# Nanobody substitutions against a Bacteroidota acylphosphatase

The target is an acylphosphatase from unclassified Bacteroidota: MNSVSRVRIVITGNAQRVGFRHRAFQAAVALGITGKAMYVDQSLVIEAEGNDSDLGMFISWCHKGPAGSVIDNIEVVAIEKLHSKSFDIVSGVLAAKPLVTINV

The starting binder is a nanobody, numbered sequentially like the target: DVQLVESGGGLVHPGGSLRLSCAASGRNSSRYPMGWFRQAPGKDREFVAAILPDTGLAYYADSVQGRFTISRDNDKNSVYLQMNSLKPEDTAVYYCAASRANRWNKRGDSLDYWGRGTQVTVSS

In silico complex, binder last:
Amino acid sequence: MNSVSRVRIVITGNAQRVGFRHRAFQAAVALGITGKAMYVDQSLVIEAEGNDSDLGMFISWCHKGPAGSVIDNIEVVAIEKLHSKSFDIVSGVLAAKPLVTINV
Amino acid sequence: DVQLVESGGGLVHPGGSLRLSCAASGRNSSRYPMGWFRQAPGKDREFVAAILPDTGLAYYADSVQGRFTISRDNDKNSVYLQMNSLKPEDTAVYYCAASRANRWNKRGDSLDYWGRGTQVTVSS
């Protein structure tokens, strides 16, 4: 019996301008979801772990977002559970993996 | 490969219910994320609901949350959409879709398999 799942959610649009990361933290705490949220370039990346019912409600909330949200896309990928104990905000804006050109 | 066949569409009055079915065939179809999109005349196709494999994890567009329920029967290789409290704005062609990757996206542009669609009309 598997009652807990973990997903990675990638949201594109205006997430930074509407404070989506912090609102996702608030929604996660309200639903008992653990994991983390971070901005990567123009995207919001969330890892979310919880029981299937609460996690489904959290993912559904992400499709609405905070007031003023413009959501271009949401991608959801099932990932391996980490048994996270809290939901953390990763401060700042991270860069996606840079391309490195190597002359040989 | 994977084929998806929708059924269960029809005409219903506002407040009514319908149940859509999507029969999947092909190798490993029970391992794929599956779900529903819809397209009303003159509008872009929009996400409705998704269900991930193995866990039954399901989630919904805001416009249908609380009214629609997606479910999966792995023995029949089928996915269902129970639609309750139907409104005229739910009128659309409903498409079943699936992804070979363990991912689902709202735009649907990376989903690999699509059915031909089934018409749902909600009208007095």

All structures and binding effects here are model predictions, not experimental findings.

## N102->G/K106->I

In the binder's CDR3, N102 grazes target V76, V77 and A78. K106 rests against target H63 and I74 and hydrogen-bonds through its backbone to N73 and I74. Is predicted binding lower or higher after N102->G/K106->I?

Much lower, so the starting sequence remains the working design. I106 keeps the packing and the I74 bond but loses the N73 bond. In CDR2, L57 loses contact with target I59, and Y59 with target S60. The binder may sit differently, but neither substitution can be blamed individually.

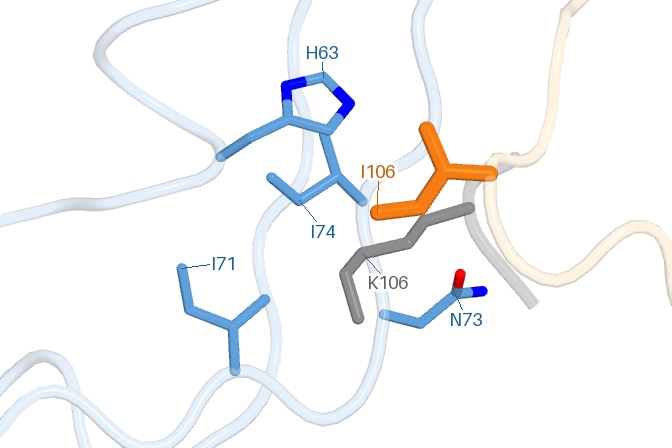
K106->I near target H63, N73 and I74, with the old side chain gray, the new one orange and target residues blue. Here and below, any dashes link polar atoms that lie close in one sampled model; the description keeps to bonds found in a majority of the models.

## A58->G

Binder A58, in CDR2, only brushes target G56. After A58->G, is the binder predicted to bind more or less avidly?

Far less avidly, it seems, and the mutant cannot be placed reliably on the target. So faint a contact does not explain this. Glycine may loosen the backbone between the binder's interface residues L57 and Y59.

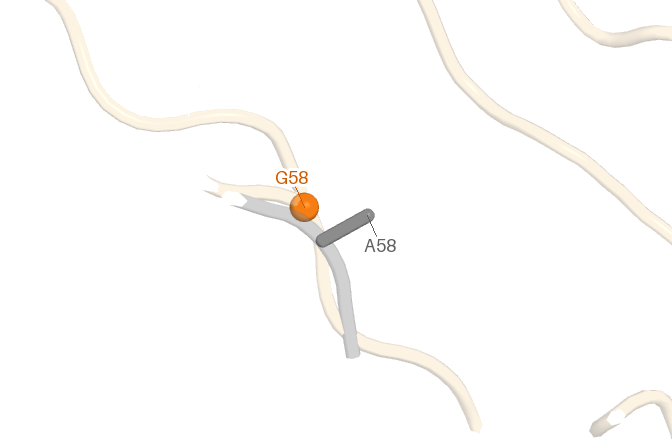
A58->G, with no target residue near enough to draw.

## Y59->M

Binder Y59 lies against G56, I59, S60 and H63 of a target helix and reaches strand residue V76. Which word fits the predicted binding of Y59->M: stronger or weaker?

Much weaker, with no dependable binding arrangement. Methionine is hydrophobic, but probably cannot fill this site as a broad, rigid ring does.

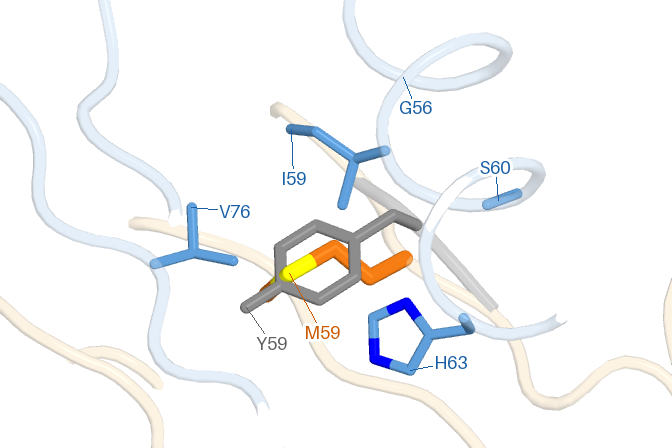
Y59->M beside target G56, I59, S60, H63 and V76.

## L57->F/K106->R

Binder L57 nestles against target D52, L55 and I59, while K106 meets target H63, N73 and I74. Is L57->F/K106->R expected to enhance or reduce affinity?

It is expected to reduce it greatly, and the mutant's placement is uncertain. Phenylalanine might crowd the helix, or arginine might fit poorly despite keeping the charge. The pair does not separate these possibilities.

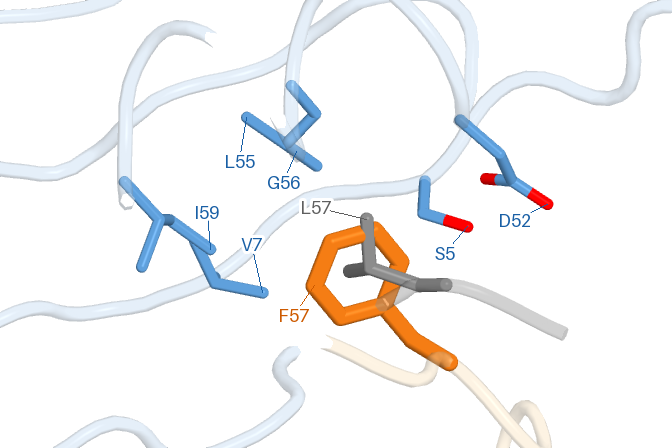
L57->F near target D52, L55 and I59.

## R103->I

Binder R103, in CDR3, lies along target E75 and V77 and forms a salt bridge with E75. Does R103->I lower or raise predicted binding?

It lowers it sharply, leaving no trustworthy model of the complex. Isoleucine could suit a neighboring valine, but it cannot pair with glutamate, which suggests that the salt bridge matters.

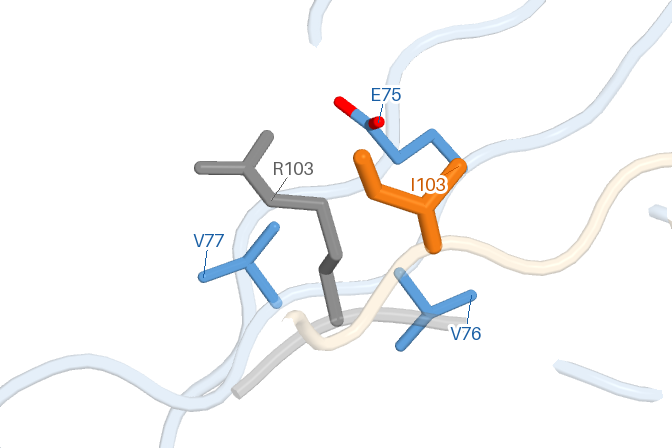
R103->I overlaid on the working design's pose, with target E75, V76 and V77.

## R103->E

The same arginine, paired with target E75, now becomes an acid. Should the R103->E mutant bind more or less avidly?

Far less avidly, the prediction suggests, again without a settled placement. Glutamate would repel target E75. Since neutral isoleucine also fares badly, losing the positive charge may be damaging enough.

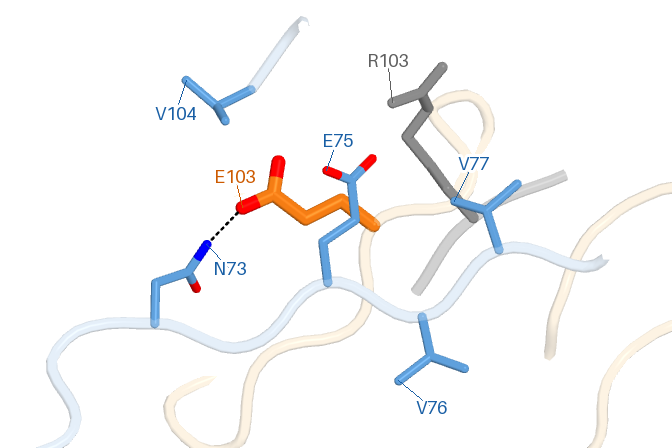
R103->E near target E75, V76 and V77.

## W104->I/K106->I

Binder W104 shares a backbone hydrogen bond with target V76. K106 shares one with target I74, also bonding to N73 and resting against H63. Is the predicted binding of W104->I/K106->I stronger or weaker?

Stronger, and this mutant becomes the working design. The bonds to V76 and I74 survive, I106 now leans on N73 and I74, and binder N105 gains a hydrogen bond to target E75. The backbone bonds from binder 106 and 107 to N73 disappear, as does Y59's contact with target S60.

Isoleucine favors an extended backbone, which may help CDR3 lie along the target strand. This mutant alone cannot divide the credit.

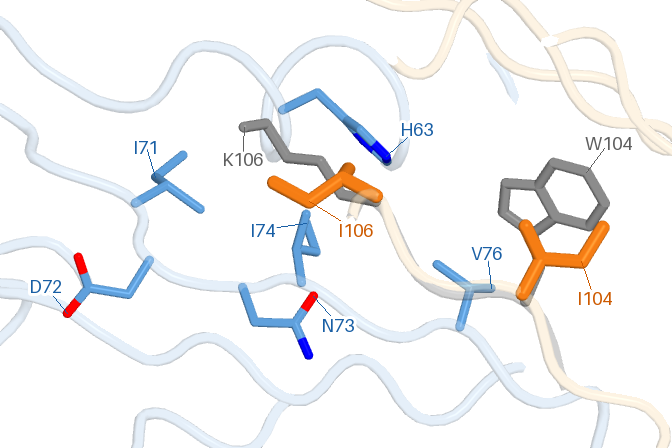
W104->I/K106->I along target N73, I74 and V76.

## N102->G

Binder N102 still only skims target V76, V77 and A78. With both isoleucines present, is N102->G expected to be affinity-enhancing or affinity-reducing?

It is expected to be enhancing, and G102 joins the working design. Glycine makes similarly faint contacts, but I106 gains a backbone hydrogen bond to target N73, and R107 bonds to the backbone of target D72. Added flexibility may let the loop settle.

This sequence differs from the poorly performing N102->G/K106->I mutant only by W104->I. In this background, then, isoleucine at 104 is strongly favored over tryptophan.

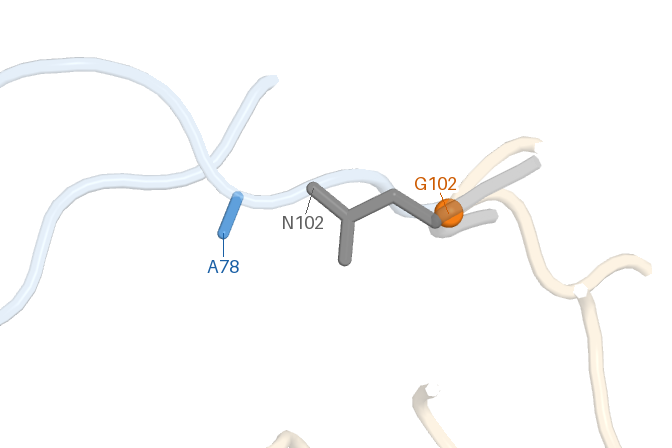
N102->G beside target A78.

## L52->F

Binder L52, in CDR2, makes only glancing contact with target V7 and A78. Is predicted binding lower or higher after L52->F?

Higher, and the working design takes on F52. The ring settles against target V76, V77 and A78, probably covering hydrophobic surface that leucine hardly reaches. Binder T55 also gains contact with target S3 and hydrogen bonds to S5 and D52, while I106 loses its bond to N73.

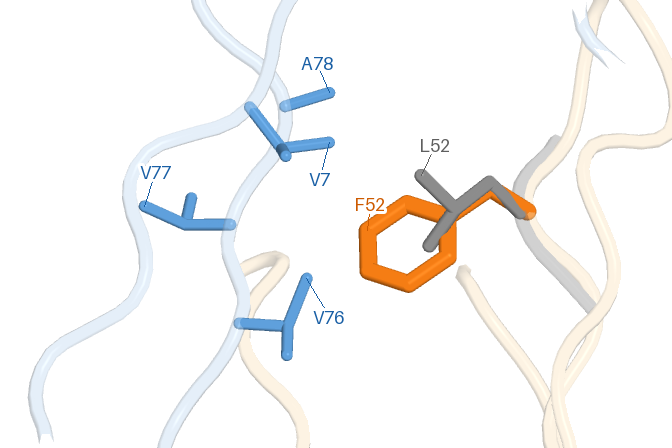
L52->F with target V7, V76, V77 and A78.

## I106->V

Binder I106 sits against target N73 and I74, sharing a backbone bond with I74. After I106->V, is binding predicted to be more or less avid?

Apparently neither, so I106 stays. Valine preserves these contacts, and R107 gains a backbone bond to target N73. Both side chains are beta-branched, and isoleucine's extra carbon seems to add little.

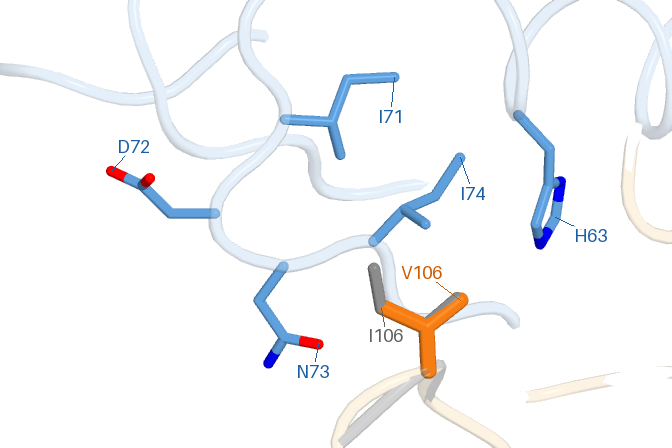
I106->V near target D72, N73 and I74.

## G102->D/I104->L

Binder G102 grazes target V76 through A78, and I104 is backbone-bonded to V76. Which describes the predicted binding of G102->D/I104->L: stronger or weaker?

Weaker, so neither substitution is kept. D102 gains packing and a backbone bond with target A78, and L104 retains the V76 bond. However, F52 loses contact with target V77, and the bonds from T55 to target D52 and from N105 to target E75 vanish. Losing either glycine's flexibility or isoleucine's beta-branching might shift the loop at its neighbors' expense.

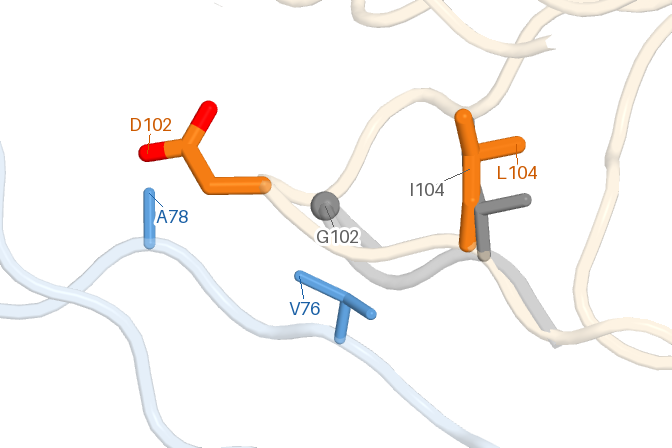
G102->D/I104->L with target V76 and A78.

## T55->S

Binder T55, in CDR2, touches target S3 and hydrogen-bonds to S5 and D52. Is T55->S expected to enhance or reduce affinity?

It is expected to do neither, and T55 stays. Serine keeps a hydroxyl but only brushes those residues. The threonine's bonds may be worth little, as is common where water competes for the same partners.

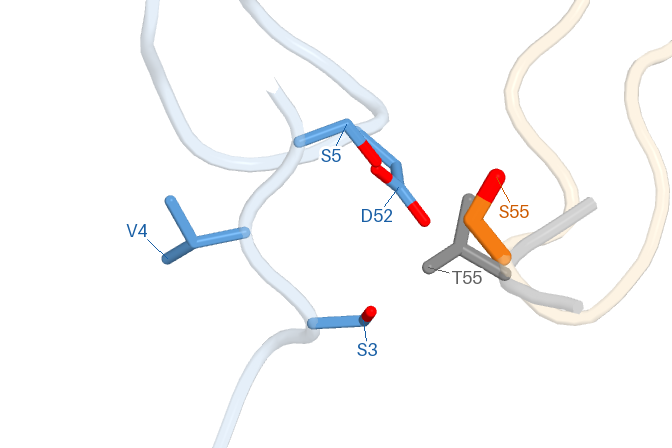
T55->S near target S3, S5 and D52.

## T55->Y

A large aromatic now replaces the threonine that meets target S3, S5 and D52. Does T55->Y lower or raise predicted binding?

Neither; it is essentially the same, and the working design is unchanged. Y55 makes no persistent contact with the target. Position 55 therefore seems dispensable, and the benefit of L52->F more likely comes from the ring itself.

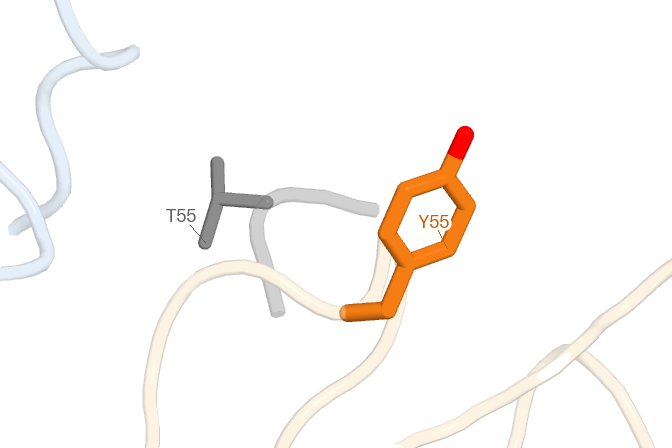
T55->Y, with the old binder overlaid on the new pose and no target residue near enough to draw.

## I104->V/R107->K

Binder I104 is backbone-bonded to target V76. R107, also in CDR3, rests on target N73 and bonds to the backbone of D72. Should I104->V/R107->K bind more or less avidly?

Apparently neither; predicted binding looks unchanged, and the pair is not adopted. V104 keeps the V76 bond, while K107 keeps the N73 contact but loses the D72 bond. I106 regains its bond to N73, and binder D109 no longer sits near the like-charged target E75. These conservative substitutions may each be neutral, or their effects may cancel.

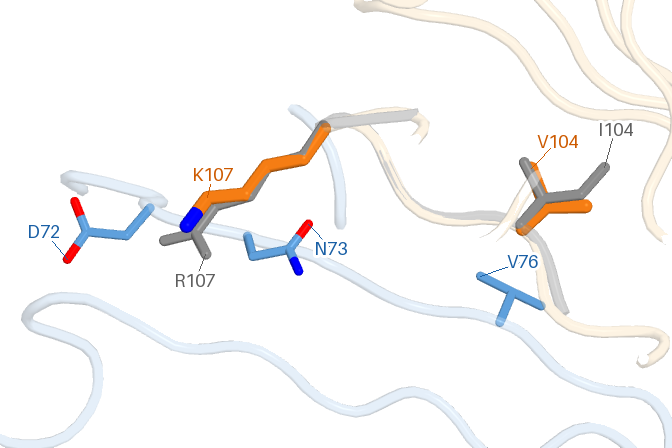
I104->V/R107->K with target D72, N73 and V76.

## Y59->R/S110->A

Binder Y59 covers target G56, I59, H63 and V76, whereas S110 in CDR3 just reaches target E75. Is the predicted binding of Y59->R/S110->A stronger or weaker?

Much weaker, with no reliable placement. Arginine is the likelier cause, since it brings charge to a largely nonpolar site that already responds badly to methionine. A contribution from S110->A cannot be excluded.

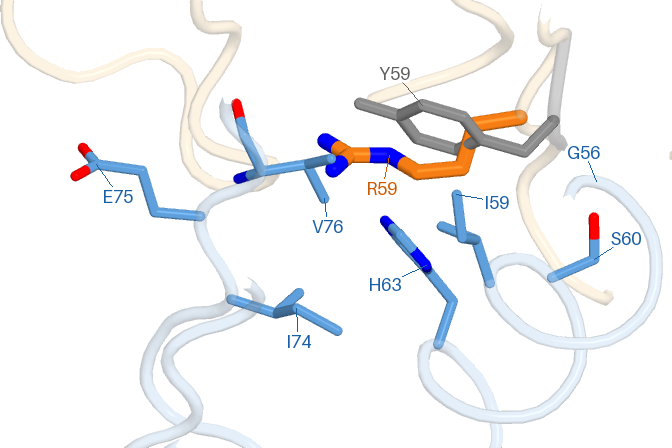
Y59->R overlaid on the working design's pose, with target G56, I59, H63 and V76.

## T55->Y/R107->K

Binder T55 meets target S3, S5 and D52, and R107 meets target D72 and N73. Is T55->Y/R107->K expected to be affinity-enhancing or affinity-reducing?

It is expected to be neither, so the working design stands. Y55 again has no lasting contact, and K107 touches N73 without bonding to D72. Since T55->Y alone is neutral, arginine's bond to D72 appears to contribute little.

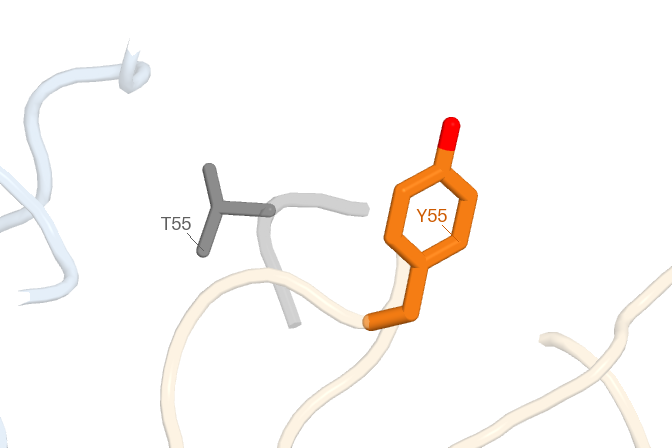
T55->Y, shown with the old binder overlaid on the new pose and no target residue in drawing range.

## R107->H

Binder R107 leans on target N73 and donates a hydrogen bond to the D72 backbone. Is predicted binding lower or higher after R107->H?

Neither; it is about equal, and R107 is retained. Histidine reproduces both interactions, and binder D109 is no longer close to target E75. Histidine is mostly uncharged at neutral pH, so this position probably needs no full positive charge.

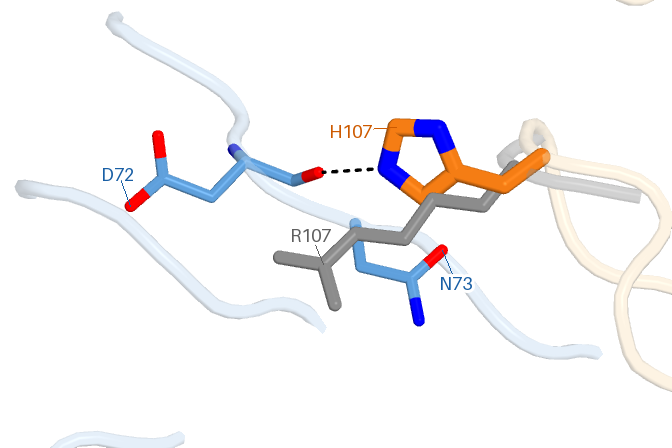
R107->H beside target D72 and N73.

## Y59->N

Binder Y59 spans target G56, I59, H63 and V76. After Y59->N, is the binder predicted to bind more or less avidly?

Far less avidly, it seems. N59 touches target I59 and hydrogen-bonds to H63, but no longer covers G56 or V76. T55 loses its contacts, while I106 and R107 gain backbone bonds to target N73. New hydrogen bonds apparently cannot replace the ring's broad packing, consistent with the methionine and arginine mutants.

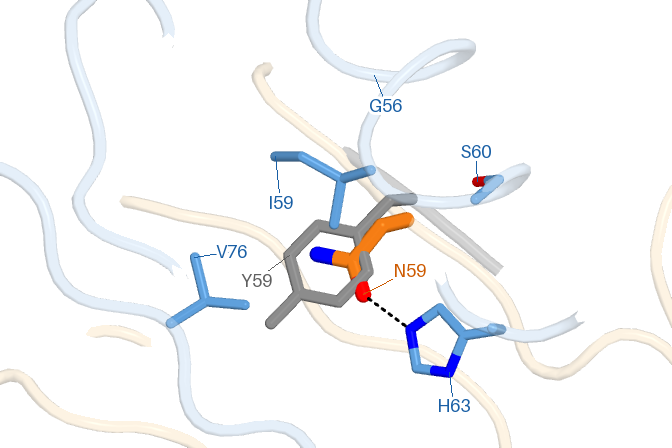
Y59->N near target G56, I59, H63 and V76.

## L57->R

Binder L57 fits against target D52, L55 and I59. Which word fits the predicted binding of L57->R: stronger or weaker?

Much weaker, and the complex cannot be modelled with confidence. Although target D52 offers an opposite charge, L55 and I59 probably call for a compact hydrophobic partner. That would also fit the result for L57->F/K106->R.

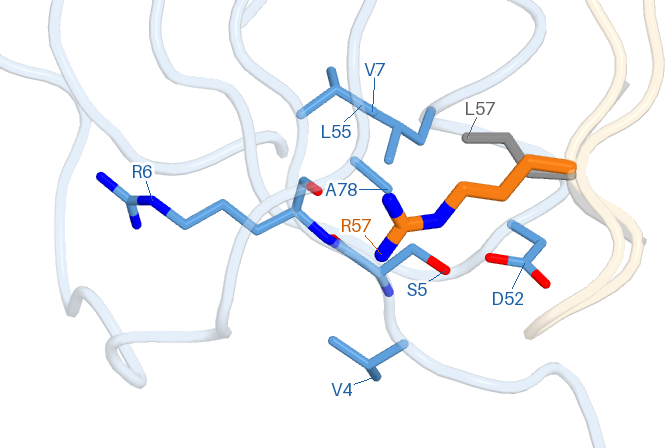
L57->R overlaid on the working design's pose, with target V7, D52 and L55.

## The resulting design

The best design carries L52->F/N102->G/W104->I/K106->I. It is predicted to bind far better than the starting nanobody, with a confidently modelled interface.

Its sequence is: DVQLVESGGGLVHPGGSLRLSCAASGRNSSRYPMGWFRQAPGKDREFVAAIFPDTGLAYYADSVQGRFTISRDNDKNSVYLQMNSLKPEDTAVYYCAASRAGRINIRGDSLDYWGRGTQVTVSS

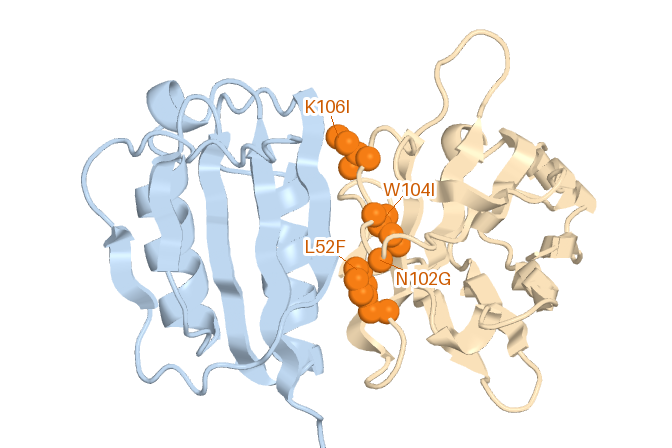
The final complex, with the target pale blue, the binder pale orange and side chains that differ from the start as orange spheres.

## What this target wants from a binder

The predictions favor a binder that covers the target helix from D52 to K64 and pairs with the strand from D72 to A78.

On the helix side, they favor leucine at binder 57, alanine at 58 and tyrosine at 59. Phenylalanine at binder 52 extends the packing onto target V76 through A78. Framework residues F47, Y60, D62 and Q65 also meet the helix, though their importance is untested.

Along the strand, they favor arginine at binder 103, opposite target E75, and beta-branched residues at 104 and 106, whose backbones bond to target V76 and I74. Isoleucine suits both positions, and valine appears tolerated. Glycine at 102 is favored once the isoleucines are in place. Binder 55 and 107 accept every replacement tried, so their side-chain hydrogen bonds seem optional.

The predictions disfavor removing the ring at binder 59 or the positive charge at 103, placing arginine at 57 or glycine at 58, and combining G102 and I106 with tryptophan at 104.